Mutating a nanobody against a DUF1036 domain-containing protein

The target, a DUF1036 domain-containing protein from Hyphomicrobiales, had this sequence: MTKRFAPTVIVSFWLCATTAAEADFRMCNNTSNRVSVALAYTDGRGWLSEGWWNLRASDCETLLRGPLAAQYYYIYAMDERGGEWKGKAFMCTRDREFRIDGREDCFARGFDRTGFFEIDTGRDAKNWTVQLTDPTSTTAR

The starting nanobody had this sequence: QVQLQESGGGLVQAGGSLRLSCAASGSISDFMFMTWYRQAPGKQREWVATMWSDGDTTYASSVEGRFTLSRDNAKNTVYLQMNSLKPEDTAVYYCNLRRSAKQYWGQGTQVTVSS

The site combined a strand surface around target Met78 with charged loop residues, including Arg34, Arg56, Glu80 and Asp95. The binder's CDR1 lay over Met78, CDR2 faced Arg34 and Glu80, and CDR3 reached Glu84, Asp95 and Asp112. Residues are numbered sequentially along each chain, not by an antibody scheme.

All structures and binding effects described here are model predictions, not experimental findings. Each variant was made from, and compared with, the parent sequence, meaning the best design up to that point.

D54R + D56S, compared with the starting sequence, was predicted to reduce affinity sharply. In CDR2, Asp54 had formed a salt bridge with target Arg34, and Asp56 with target Arg34 and Arg56. The variant could not be placed reliably on the target, plausibly because it removed negative charge and added positive charge opposite these arginines.

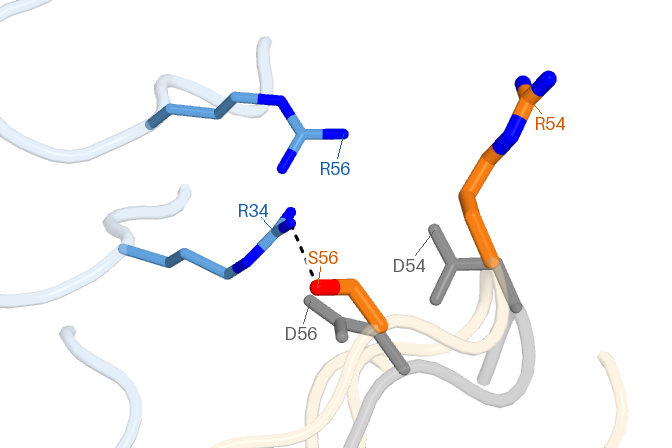
D54R + D56S near target Arg34 and Arg56, with old side chains in gray, new ones in orange and target residues in blue. Here and below, any dashes link polar atoms that lie close in one sampled model; the description keeps to bonds found in a majority of the models.

S53D + K102R was expected to strengthen the complex. Ser53 in CDR2 had made no lasting contact, while Asp53 just grazed target Arg34. In CDR3, Arg102 kept the lysine's salt bridge to target Asp112. Framework Tyr37 and Arg45 also gained contacts with target Thr139, and Arg45 with Arg141. Neither mutation could be credited alone, and both entered the parent sequence.

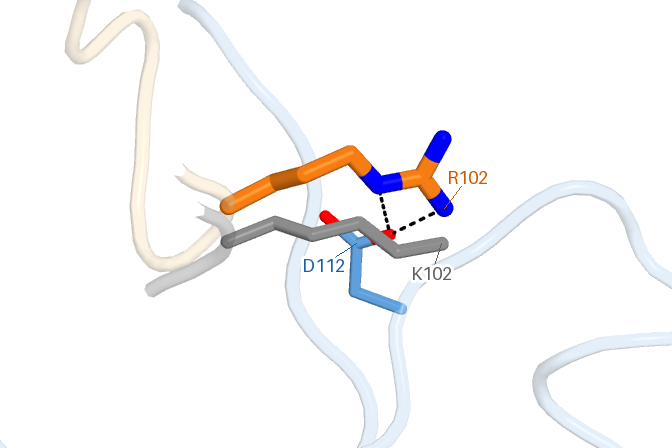
K102R beside target Asp112.

Consider T58H, which raised the predicted affinity. Like threonine, histidine at this CDR2 position hydrogen-bonded to target Glu80 and packed against it. Its ring may have fitted the glutamate better, although such similar contacts did not explain the gain. His58 was carried forward.

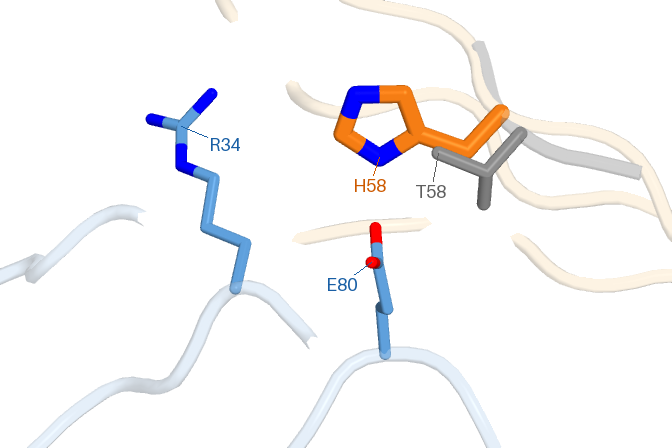
T58H with target Arg34 and Glu80.

M32W was a loss for modelled binding. Met32 in CDR1 had rested against target Ser36, Trp52 and Met78. Tryptophan kept those contacts and reached target Asp95, hydrogen-bonding to its backbone. However, binder Asp30 lost its salt bridge to target Arg96, and binder Phe33 left target Asp79. The bulky ring may have displaced its neighbors.

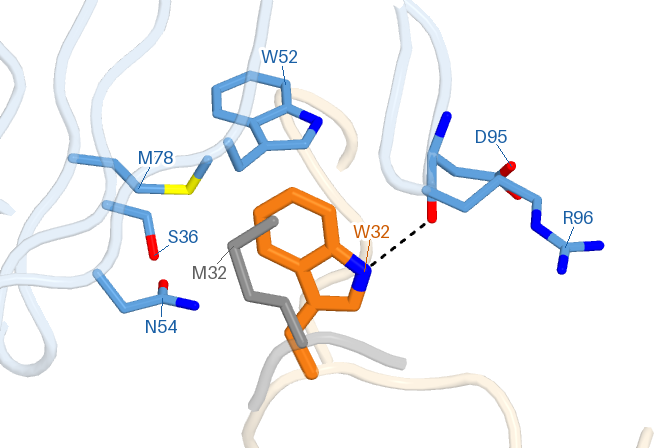
M32W among target Ser36, Trp52, Met78 and Asp95.

The D56S + H58S variant was predicted to bind worse. Ser56 offered only a hydrogen bond to target Arg34 in place of the aspartate's salt bridges. Ser58 still hydrogen-bonded to target Glu80 but no longer packed against it. The serines thus preserved polar contact while giving up charge and surface, either of which could have mattered.

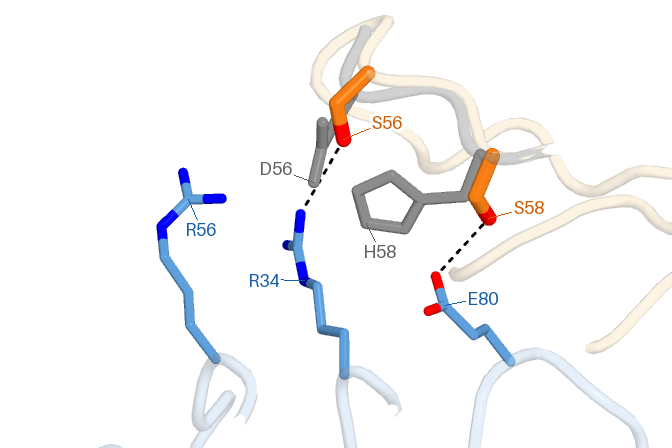
D56S + H58S with target Arg34, Arg56 and Glu80.

F33P was predicted to reduce affinity greatly. The CDR1 phenylalanine had lain across target Met78, Asp79 and Glu80, whereas proline made no persistent contact. Proline probably could not cover the same surface, and its constrained backbone may also have reshaped the loop.

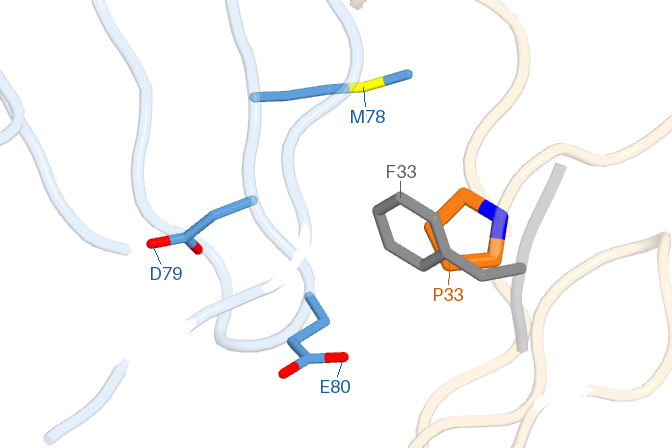
F33P beside target Met78, Asp79 and Glu80.

W52Y was expected to weaken the complex considerably. The binder's Trp52, in CDR2, had packed against target Arg34, Val35, Ser36 and Glu80 while hydrogen-bonding to Glu80. Tyrosine retained the Arg34 and Glu80 interactions but missed Val35 and Ser36, and several framework hydrogen bonds disappeared. The breadth of the indole ring therefore seemed important.

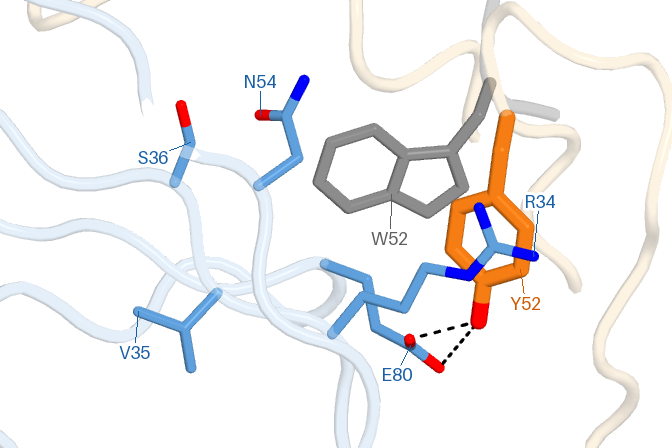
W52Y with target Arg34, Val35, Ser36 and Glu80.

With R98W + R99P, the predicted affinity rose. In CDR3, Arg98 had touched target Met78, hydrogen-bonded to Tyr76 and formed a salt bridge with Glu84, while Arg99 had paired with target Asp95. Trp98 instead packed against target Met78, Gly82 and Glu84, and Pro99 against target Trp52, Met78 and Asp95. Covering this partly hydrophobic patch apparently outweighed the exposed salt bridges, and proline may have stiffened the loop. Both mutations joined the parent sequence.

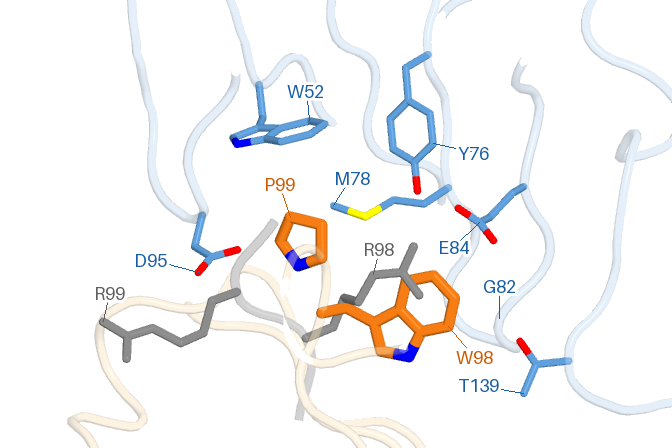
R98W + R99P with target Trp52, Tyr76, Met78, Gly82, Glu84 and Asp95.

F31G + W98S counted as a loss for computed binding. Phe31 in CDR1 had come to rest on target Asp95, but glycine only brushed target Asn54. Ser98 kept target Met78 while losing Gly82 and Glu84, and binder Met32 slipped off target Trp52 and Met78. Removing both rings probably left the surface poorly filled.

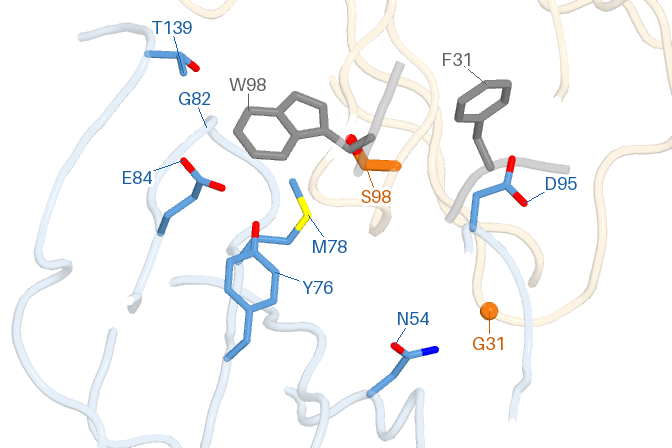
F31G + W98S with target Asn54, Met78, Gly82, Glu84 and Asp95.

For the D54W variant, modelled binding was far worse. Tryptophan packed against target Arg34 and Asn54 but could not replace the aspartate's salt bridge to Arg34. As a single mutation, it suggested that added surface was no substitute for negative charge here.

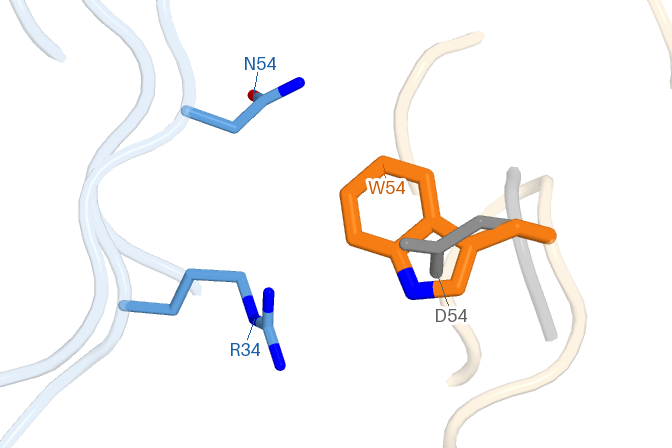
D54W beside target Arg34 and Asn54.

F31L + D54S was predicted to reduce affinity steeply. Leu31 still leaned on target Asp95, as phenylalanine had, whereas Ser54 gave up the salt bridge to target Arg34 and found no stable partner. Binder Met32 and Phe33 also lost packing. Given the result for D54W, the missing aspartate was the likelier cause.

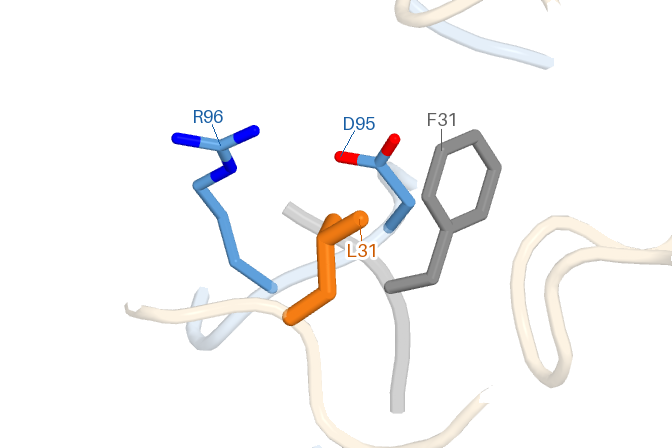
F31L beside target Asp95 and Arg96.

H58R + W98Q was expected to weaken the complex. Arg58 kept histidine's packing on target Glu80 and turned the hydrogen bond into a salt bridge. Gln98 scarcely reached target Met78 and lost tryptophan's contacts with Gly82 and Glu84. The lost ring at position 98 was a plausible cause, although arginine's own effect remained unknown.

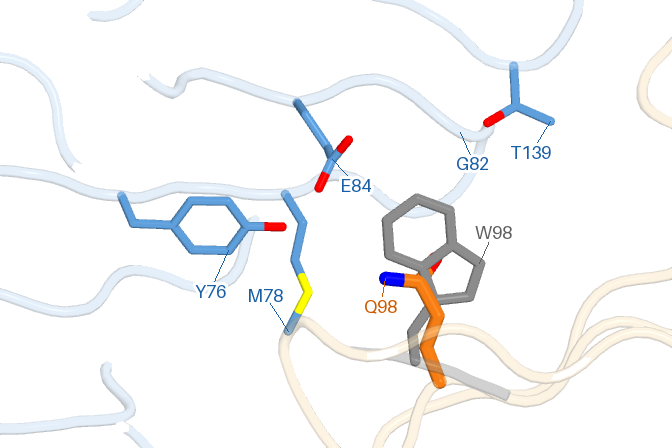
W98Q with target Met78, Gly82 and Glu84.

With P99G + S100A, the predicted affinity fell a long way. Gly99 abandoned proline's packing on target Trp52 and Met78 and only skimmed Asp95. Ala100 touched target Trp52 and Asp95 and kept a backbone hydrogen bond to Asp95, but lost the one from serine's hydroxyl. Binder Arg102, which in the parent now paired with target Glu84, moved back to Asp112. A looser CDR3 may have settled differently.

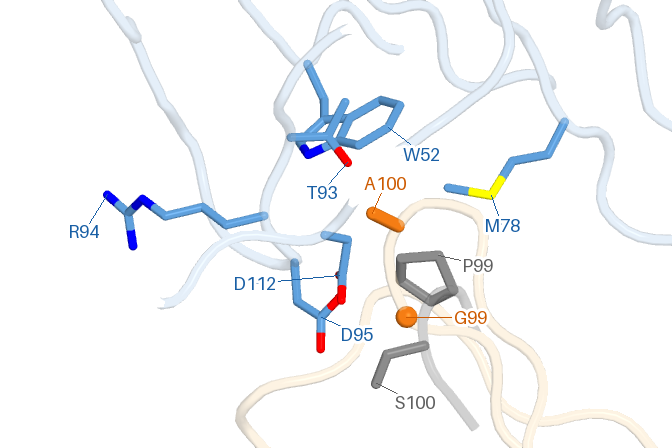
P99G + S100A near target Trp52, Met78 and Asp95, with the old binder laid onto the new pose.

W52F + R102I was a large loss for modelled binding. Like tyrosine, Phe52 missed target Val35 and Ser36, and it also lacked the hydrogen bond to target Glu80. Ile102 made only glancing contact with target Glu84, where arginine had formed a salt bridge. Both mutations could have contributed.

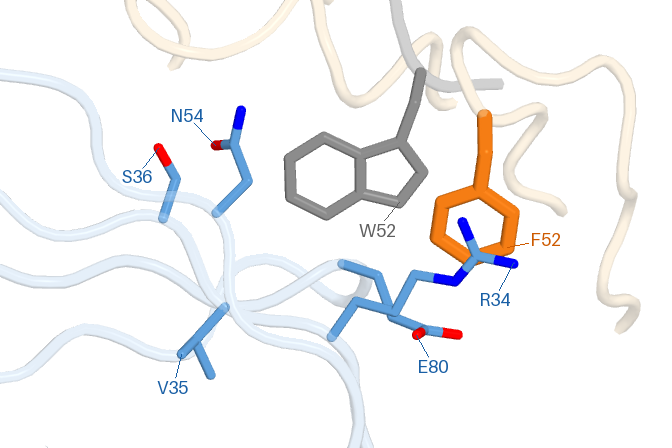
W52F with target Arg34, Val35, Ser36 and Glu80.

The T35I + D56E variant was predicted to bind about as well as the parent. Thr35 at the end of CDR1 had hardly met target Glu80, while isoleucine packed against Glu80 and Arg81, though binder Tyr37 lost its packing on Arg81. Glu56 preserved the salt bridges to target Arg34 and Arg56, suggesting that either acid could serve. The parent sequence was retained.

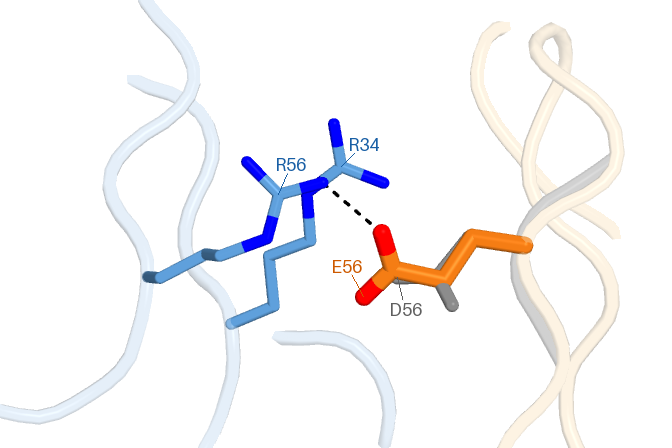
D56E beside target Arg34 and Arg56.

F31Y + R102L was predicted to reduce affinity. Tyr31 kept phenylalanine's contact with target Asp95, but Leu102 lost the salt bridge to target Glu84 and made no consistent contact. A nonpolar side chain probably suited this acidic neighborhood poorly, although the mutations were not separated.

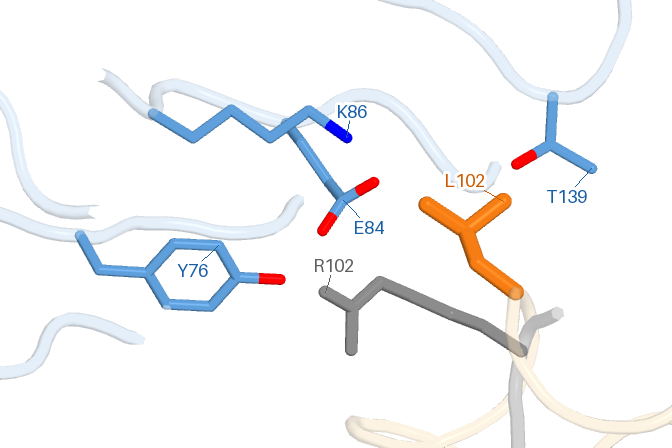
R102L near target Tyr76, Glu84 and Lys86.

D54R alone was expected to weaken the complex severely. The salt bridge to target Arg34 vanished, Arg54 found no lasting partner, and binder Met32 and Phe33 came off target Met78. Charge repulsion may have contributed, but the results with tryptophan and serine pointed to loss of the carboxylate as the shared problem.

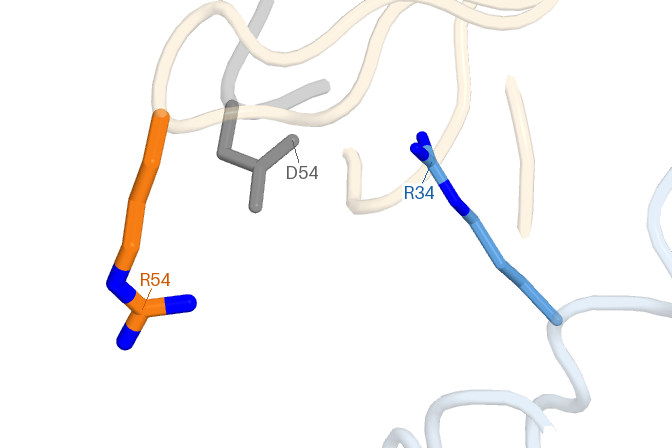
D54R beside target Arg34.

The best design overall carried S53D + T58H + R98W + R99P + K102R. It was predicted to bind far better than the starting nanobody, with a confidently modelled interface.

Its sequence was: QVQLQESGGGLVQAGGSLRLSCAASGSISDFMFMTWYRQAPGKQREWVATMWDDGDTHYASSVEGRFTLSRDNAKNTVYLQMNSLKPEDTAVYYCNLWPSARQYWGQGTQVTVSS

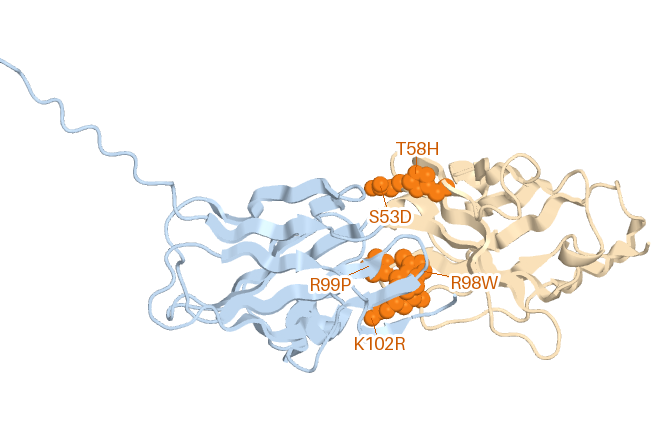
The final complex, with the target in pale blue, the binder in pale orange and side chains that differ from the start as orange spheres.

For this target, the predictions favored an acidic CDR2 edge opposite target Arg34 and Arg56: aspartate at binder position 54 and, apparently, either acid at 56. Beside it, they favored binder Trp52 spanning target Arg34 to Ser36, with both Trp52 and His58 hydrogen-bonding to target Glu80. Around target Met78, they favored close packing by binder Met32, Phe33, Trp98 and Pro99. Binder Ser100 against target Asp95 and Arg102 near target Glu84 supplied polar contacts, while framework Tyr37, Gln44 and Arg45 met target Thr139 to Arg141. The support for positions 56, 98, 99, 100 and 102 came only from paired mutations.

The predictions argued against removing the acid at binder position 54, shrinking the ring at 52, or placing tryptophan at 32 or proline at 33. Less directly, they disfavored small or flexible replacements at 98 and 99 and nonpolar side chains at 102.